The binder covers a largely hydrophobic surface of MshE, an MSHA biogenesis protein from Gammaproteobacteria, where a helix runs beside a set of strands and charged side chains line the edges. The binder is an 82-residue miniprotein whose first helix lies along this surface, with the following loop and second helix adding contacts. Every complex here is a model, and every binding outcome a prediction rather than a measurement.

Target sequence: MKASDIHIEPDDTVVRIRQRVDGVLQEHVMKEKRITSALVLRLKLMSGLDISEKRIPQDGRFSVRVANHDIDIRLSTLPTQFGESVVMRLLDQSAAAIVLTTRACLKKCLLVSAI

Starting binder sequence: SPSLAKEFLVYKLKEVLEDREDILEELEEGAKATEEFFKLFKKILKEQGYEVEEPHSAEEDIKEMKNLIKELKEFIKEVENS

Modelled complex:
Amino acid sequence: MKASDIHIEPDDTVVRIRQRVDGVLQEHVMKEKRITSALVLRLKLMSGLDISEKRIPQDGRFSVRVANHDIDIRLSTLPTQFGESVVMRLLDQSAAAIVLTTRACLKKCLLVSAI
Amino acid sequence: SPSLAKEFLVYKLKEVLEDREDILEELEEGAKATEEFFKLFKKILKEQGYEVEEPHSAEEDIKEMKNLIKELKEFIKEVENS
């Protein structure tokens, strides 16, 4: 199972997109700082959050389609002096856990029976 | 009084309308830039083994907000005329 955090962090003049890949933090910089408010609004709409509330942390979820199933993304907002920051965590547990649990259970049962 | 309660309700609804119109303007002004982010988002996920299909589009968010604003304007007129 893979879990990945994506951070959207506004700064004075830019927005930094950070993510962890195999324990290594990577960074992308978007030079248009004004994107932050529009981006947060879109993420709030997708997550059912309060688009008018910008001064308290909020938590929500939205889904993205991958092939024949959906992956849930947990989203948290946090007010900062440069705008709202966002953390997104990919939760690919519903479909992957069902498949892995079924196959792992069958493998484990067969192994125990052979012993 | 009922008339004062109606005036207060209309006033508060118009405040909500102004807020939604400001949000719409922000969504429209940032639409292209937010699509740039979702291209990056898809690339990040692809590098982690996820081929993500069509993200929720800026056009759909804008269309939904325009429809909500239209419905709110109609509701305000109904309250004013009641």

Each design edits the binder and is compared with the baseline, the best design so far.

## Design 1

Phe37Ala + Leu40Tyr + Leu45Glu edits the first helix. Phe37 sits among the target's Ile8, Ile17, Met30, Leu39 and Met88, Leu40 meets its Ile17 and His28, and Leu45 its Leu90.

The design comes out far behind in the prediction. The binder shifts to a different pose, with none of the new residues in steady contact. Removing a buried ring and putting charge beside a leucine probably both weaken the hydrophobic fit.

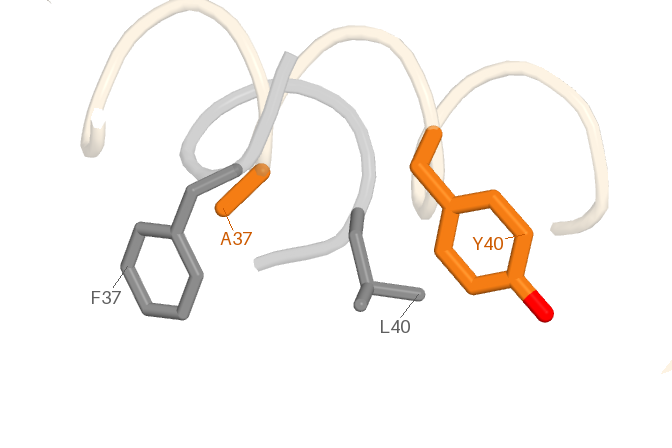
Phe37Ala + Leu40Tyr, with the old binder laid onto the new pose and no target residue near enough to draw; close-ups show old side chains gray, new ones orange and target residues blue. Each close-up shows one of several predicted models, with close polar atoms joined by dashes; the text counts only contacts that most of the models share.

## Design 2

In Gly30Ala + Tyr50Val + Glu53Gln, Gly30 grazes the target's Ala38, and Tyr50, in the loop, rests on its Ile71, Leu90 and Asp92. Glu53 lies against the target's Arg65, their backbones hydrogen-bonded.

The predicted loss is large, and no reliable pose emerges. Valine may be too short to cover the tyrosine's patch.

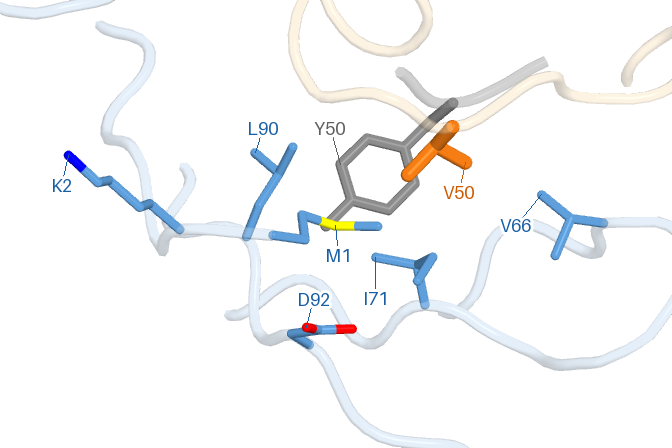
Tyr50Val, with the target's Val66, Ile71, Leu90 and Asp92.

## Design 3

Tyr50Met + Glu51Arg + Ala58Leu replaces the same tyrosine, a glutamate brushing the target's Arg65, Val66 and Ala67, and a second-helix alanine against its Arg42.

These edits are predicted to impair binding severely, leaving the binder's placement uncertain. Methionine lacks the flat ring, arginine brings like charge toward Arg65, and leucine may crowd Arg42.

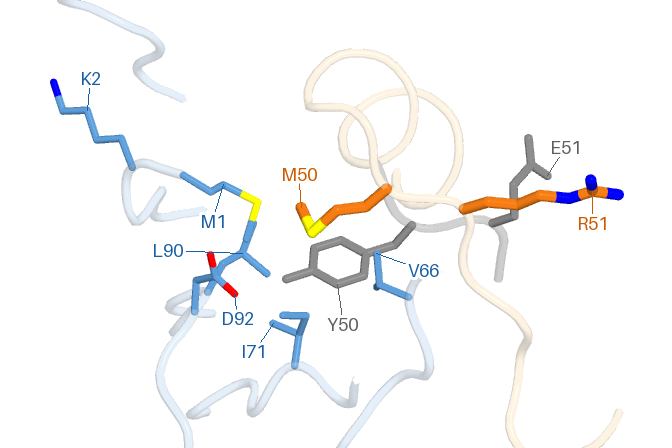
Tyr50Met + Glu51Arg, with the target's Val66, Ile71, Leu90 and Asp92.

## Design 4

Ala33Ile + Glu53Tyr + Asp61Glu changes the contacts with the target's Ile35 and Arg65, along with Asp61, which forms a salt bridge to its Arg42 and touches its Leu45.

The modelled interaction gets much weaker. Ile33 reaches the target's Glu32, Arg34 and Ile35, and Tyr53 keeps the backbone bond. Glu61 loses the salt bridge, however, and the binder's Arg20 loses its hydrogen bond to the target's Ser52. Glutamate keeps the charge but may hold it too far out.

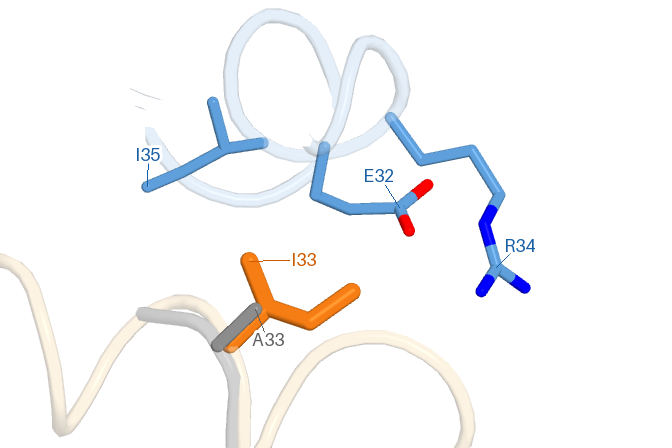
Ala33Ile, with the target's Glu32, Arg34 and Ile35.

## Design 5

The edits are Asp19His + Thr34Glu + Glu51Met. Asp19 hydrogen-bonds to the target's Ser52, and Glu51 is peripheral. Thr34 nestles against the target's Ala38, Leu39 and Arg42, hydrogen-bonding to the arginine.

The set is expected to hurt badly and yields no dependable pose. Although glutamate could pair with arginine, it may be too long and polar for threonine's partly hydrophobic niche.

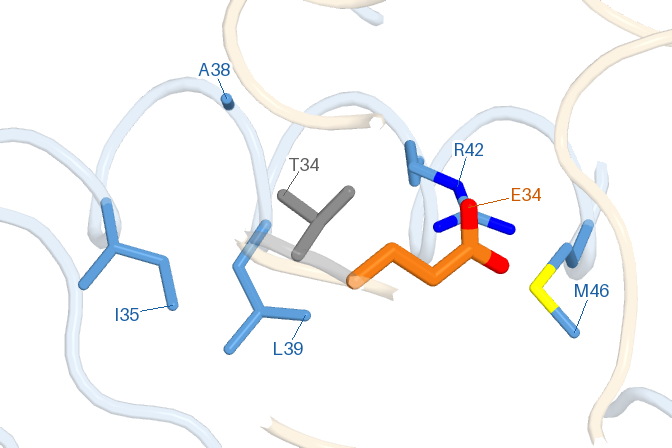
Thr34Glu laid onto the earlier pose, with the target's Ala38, Leu39 and Arg42.

## Design 6

With Leu27Pro + Gln48Phe + His56Phe, the residues replaced are a leucine against the target's Leu41, a glutamine hydrogen-bonded to its Ser4, and a histidine whose backbone bonds to its Arg42.

The prediction puts this far behind, with no settled pose. Proline lacks the backbone hydrogen a helix needs and may distort it, while Phe48 cannot supply glutamine's side-chain hydrogen bond.

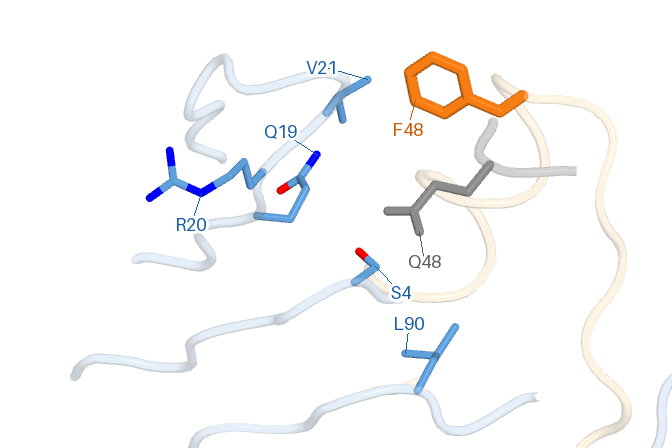
Gln48Phe laid onto the earlier pose, with the target's Ser4, Gln19, Val21 and Leu90.

## Design 7

Phe38Thr + Ile44Glu + Leu45Ile alters the first helix's hydrophobic face. Phe38 lies against the target's Leu39, Arg42, Leu43 and Met46, Ile44 against its Ile6 and Gln19, and Leu45 against its Leu90.

A large predicted loss follows, and the binder cannot be placed with confidence. Threonine probably leaves the ring's space unfilled, and burying glutamate would cost it its surrounding water.

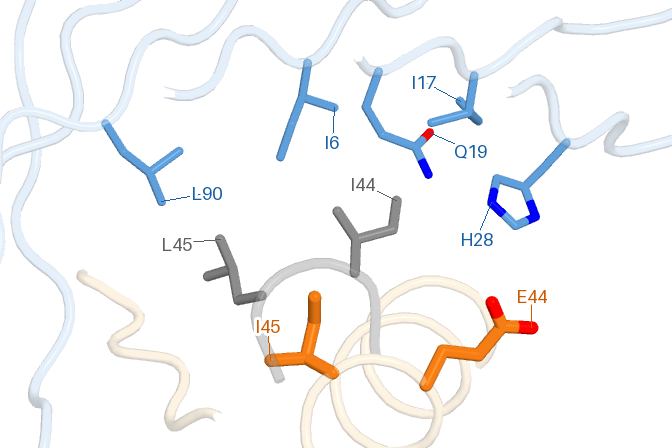
Ile44Glu + Leu45Ile laid onto the earlier pose, with the target's Ile6, Gln19 and Leu90.

## Design 8

Leu27Asn + Phe37Trp + Phe38Asp replaces the leucine on the target's Leu41 and the neighboring phenylalanines flanking its Leu39.

Modelled binding weakens sharply, without a trustworthy pose. Asparagine and aspartate are poor partners for hydrophobic surfaces. Tryptophan may overfill its pocket, though its effect cannot be separated from theirs.

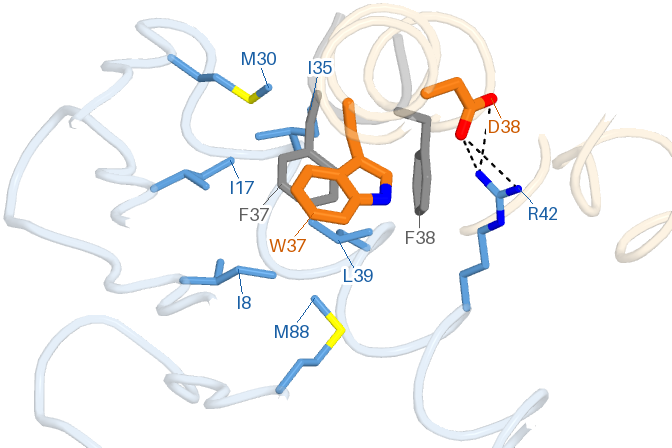
Phe37Trp + Phe38Asp, with the target's Ile8, Ile17, Met30, Leu39, Arg42 and Met88.

## Design 9

In Arg20Ser + Thr34Met + Ala58Gln, Arg20 hydrogen-bonds to the target's Ser52, while Thr34 and Ala58 both adjoin its Arg42.

The design falls well behind in the prediction, its pose unresolved. Longer side chains may crowd Arg42, and methionine gives up threonine's hydroxyl.

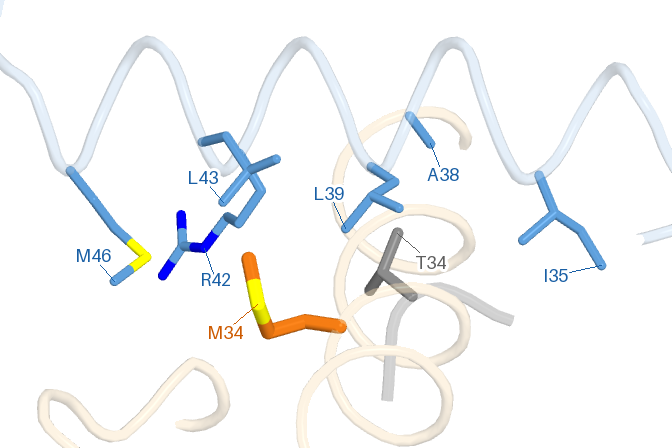
Thr34Met, with the target's Ala38, Leu39, Arg42 and Met46.

## Design 10

Glu26Ile + Leu40Ala + Asp61Phe edits widely separated sites. Glu26 touches the target's Leu41 and pairs with its Lys54, Leu40 covers its Ile17 and His28, and Asp61 pairs with its Arg42.

Together they are expected to hurt greatly, and no convincing pose appears. Neither isoleucine nor phenylalanine can form a salt bridge, and alanine offers less hydrophobic cover, so all may contribute.

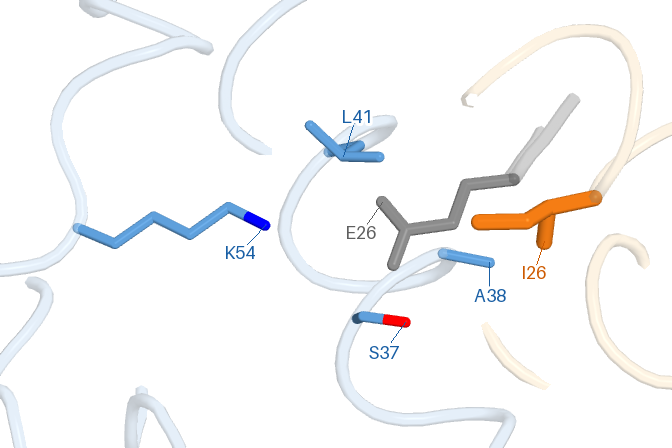
Glu26Ile laid onto the earlier pose, with the target's Ser37, Ala38, Leu41 and Lys54.

## Design 11

Asp19Asn + Ala33Gly + Glu64Asp changes the aspartate bonded to the target's Ser52, the alanine against its Ile35, and a second-helix glutamate with no steady target contact.

This design comes out ahead in the prediction and becomes the baseline, carrying all three edits forward. Asn19 only grazes Ser52, Gly33 lightly touches the target's Met30 and Ile35, and Asp64 still has no steady partner. Glycine might let the helix settle closer, but the contacts do not explain the gain.

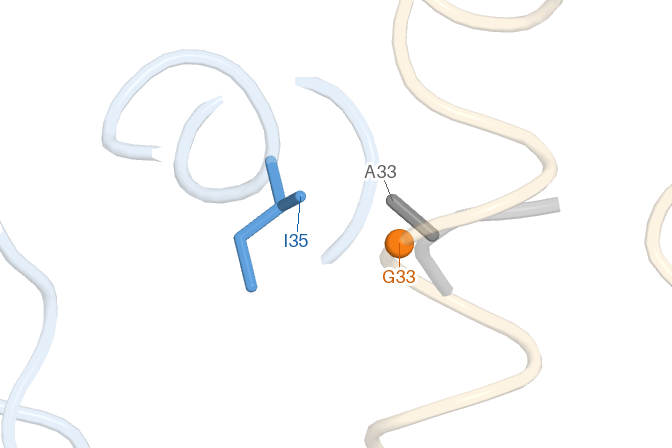
Ala33Gly, with the target's Ile35.

## Design 12

In Lys12Arg + Pro55Leu + His56Gln, Lys12 has no steady target contact, Pro55 skims the target's Met46, and His56 bonds through its backbone to the target's Arg42.

The edits are predicted to improve binding, and all three join the baseline. Leu55 now rests on the target's Val64, Gln56 keeps the backbone bond, and Arg12 has no steady partner. The binder's Leu45 loses contact with the target's Leu90. Added hydrophobic cover from Leu55 is a plausible cause, though it is never tested alone.

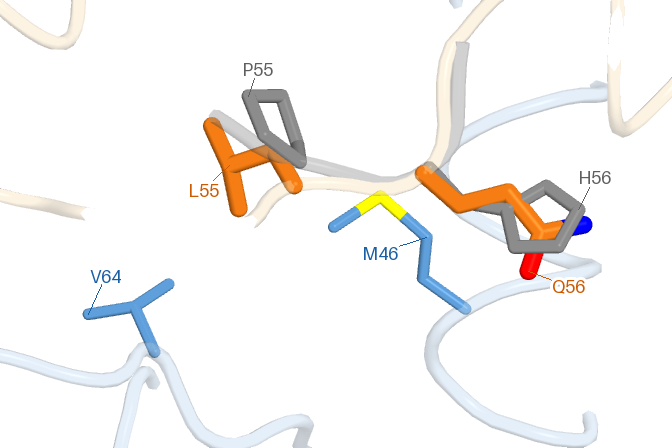
Pro55Leu + His56Gln, with the target's Met46 and Val64.

## Design 13

Glu26Gly + Glu35Pro + Glu53Gln replaces three glutamates. In the current baseline, Glu26 pairs with the target's Lys54, Glu35 pairs with its Arg42, and Glu53 runs alongside its Arg65.

The modelled interaction becomes far weaker. Both salt bridges disappear, and Thr34 no longer leans on the target's Arg42, although Gln53 keeps its backbone bond. Besides removing charges, glycine and proline probably destabilize the helix.

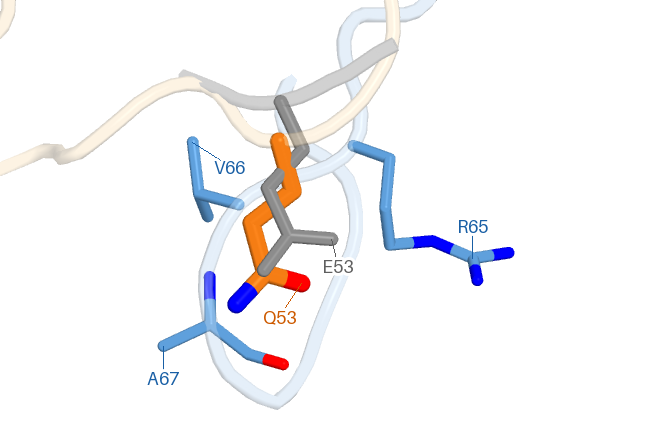
Glu53Gln, with the target's Arg65, Val66 and Ala67.

## Design 14

Arg20Lys + Glu35Arg + Gln48Met edits the partner of the target's Arg42 and two residues that now rest on its Ile51 and Ala3, Arg20 and Gln48 respectively.

The result is a large predicted loss with no reliable pose. Reversing the charge at position 35 likely turns attraction to Arg42 into repulsion.

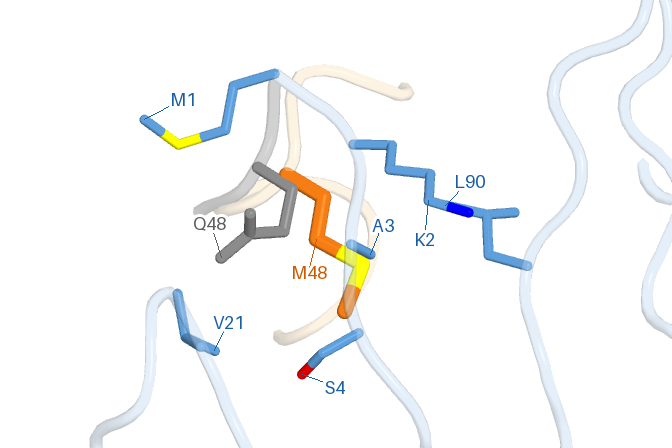
Gln48Met laid onto the earlier pose, with the target's Met1, Lys2, Ala3 and Ser4.

## Design 15

Arg20Phe + Gln48Asn + Ala58Lys revisits the contacts with the target's Ile51 and Ala3, plus the alanine beside its Arg42.

Binding is predicted to suffer greatly. Phe20 meets the target's Leu110, Asn48 meets its Met1, and Lys58 scarcely reaches Arg42. Despite some new contacts elsewhere, Thr34 and Glu35 lose their bonds to Arg42, and Leu55 leaves the target's Val64. A long, positive side chain at position 58 may unsettle the arginine's surroundings.

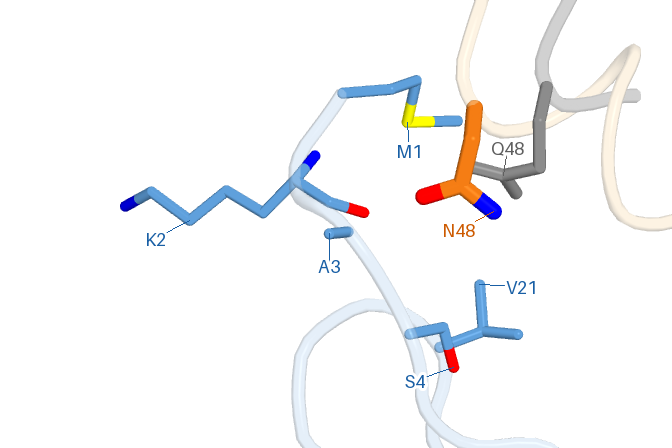
Gln48Asn, with the target's Met1, Lys2, Ala3 and Ser4.

## Design 16

In Ile23Val + Thr34Gln + Tyr50Lys, Ile23 touches the target's Leu41 and Ile51, and Thr34 occupies the niche by its Arg42. Tyr50 now spans the target's Val66, Ile71 and Leu90 and hydrogen-bonds to its Asp92.

The design trails far behind in the prediction. Val23 keeps its contacts, and Gln34 still bonds to Arg42 but loses Leu39. Lys50 forms a salt bridge with Asp92 yet gives up Val66 and Leu90, while the salt bridges from the binder's Glu26 and Glu35 vanish. The new charge pair apparently cannot offset these losses.

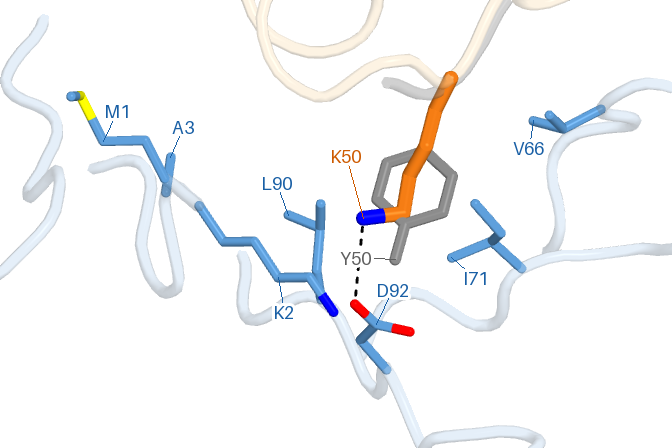
Tyr50Lys, with the target's Val66, Ile71, Leu90 and Asp92.

## Design 17

Glu35Phe + Leu40His + Gln48Glu replaces the glutamate paired with the target's Arg42, the leucine on its Ile17 and His28, and the glutamine on its Ala3.

The edits are expected to hurt, though less than the earlier setbacks. His40 keeps leucine's contacts, Phe35 finds no steady partner, and Glu48 only brushes the target's Lys2 and Val21. The missing salt bridge is a likely contributor.

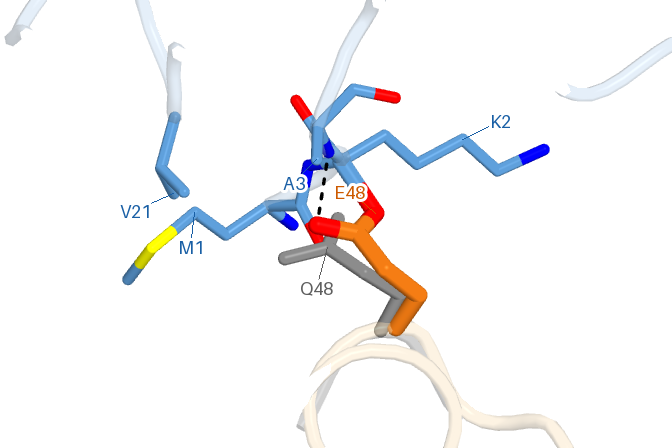
Gln48Glu, with the target's Met1, Lys2, Ala3 and Val21.

## Design 18

Tyr50Arg + Val52Gln + Gln56Tyr reworks the loop, where Tyr50 covers the patch around the target's Ile71, Val52 touches its Val64, and Gln56's backbone bonds to its Arg42.

The predicted loss is severe, and the pose is uncertain. Arginine and glutamine probably make poor covers for these hydrophobic spots.

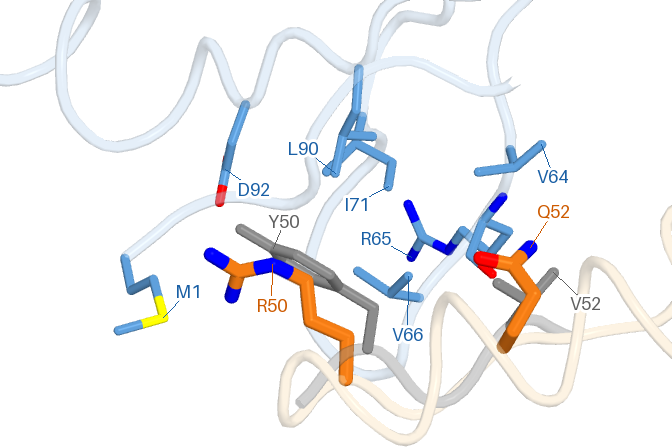
Tyr50Arg + Val52Gln laid onto the earlier pose, with the target's Val64, Val66, Ile71, Leu90 and Asp92.

## Design 19

In Gly33Phe + Ile44Thr + Glu51Phe, Gly33 grazes the target's Met30 and Ile35, Ile44 lies on its Ile6 and Gln19, and Glu51 skims the stretch around its Val66.

The modelled interaction weakens greatly. Phe33 presses against the target's Met30, Ile35 and Leu39, while the binder's Phe37 loses Met30. Thr44 hydrogen-bonds to Gln19 but leaves Ile6, and Phe51 stays peripheral. Bulk at position 33 may interfere with Phe37's fit, and new hydrogen bonds, including some to the target's Ser52, do not compensate.

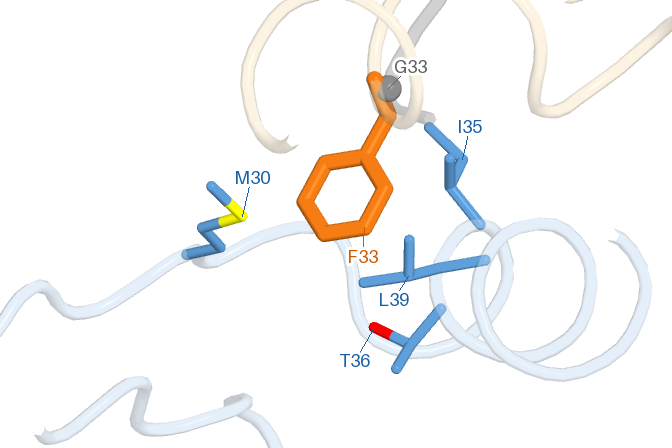
Gly33Phe, with the target's Met30, Ile35 and Leu39.

## The resulting binder

Design 12 is the best overall, combining Lys12Arg + Asp19Asn + Ala33Gly + Pro55Leu + His56Gln + Glu64Asp. It comes out far ahead of the start in the prediction, with a confidently modelled interface.

Final binder sequence: SPSLAKEFLVYRLKEVLENREDILEELEEGAKGTEEFFKLFKKILKEQGYEVEELQSAEEDIKDMKNLIKELKEFIKEVENS

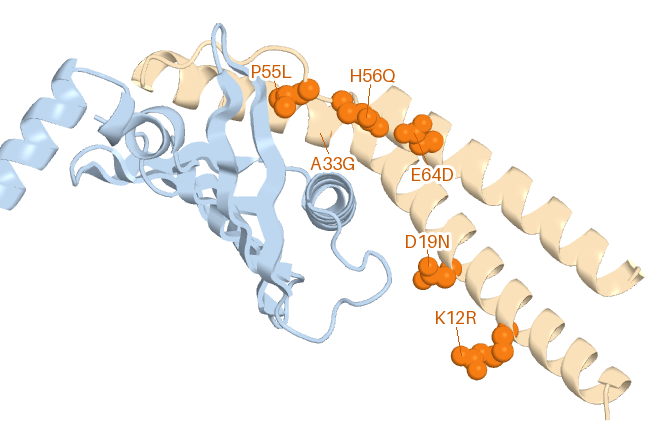
The whole final complex, with the target pale blue, the binder pale orange and side chains that differ from the start as orange spheres.

## What this target wants

Because edits always come in groups, preferences at single positions are inferences. The predictions favor a hydrophobic stripe on the binder's first helix: Phe37 and Phe38 on either side of the target's Leu39, supported by Leu40, Ile44 and the never-edited Phe41, with Ile23 and Leu27 covering the target's Leu41. In the loop they favor Tyr50, whose ring covers hydrophobic residues while its hydroxyl can reach the target's Asp92. Val52 and Leu55 cover the target's Val64, and the backbone at position 53 pairs with its Arg65.

Around this core, the models favor acids facing the target's positive charges: Glu26 for Lys54, and Glu35 and Asp61 for Arg42. That arginine also takes hydrogen bonds from the binder's Thr34 and the backbone of its Gln56. Binder positions 33, 34 and 58 seem to need small side chains.

The predictions argue against shrinking or charging the hydrophobic stripe, replacing Tyr50, putting proline in the first helix, and bringing bulk or positive charge near the target's Arg42. An added contact is not expected to help if it costs the ones that already hold the binder in place.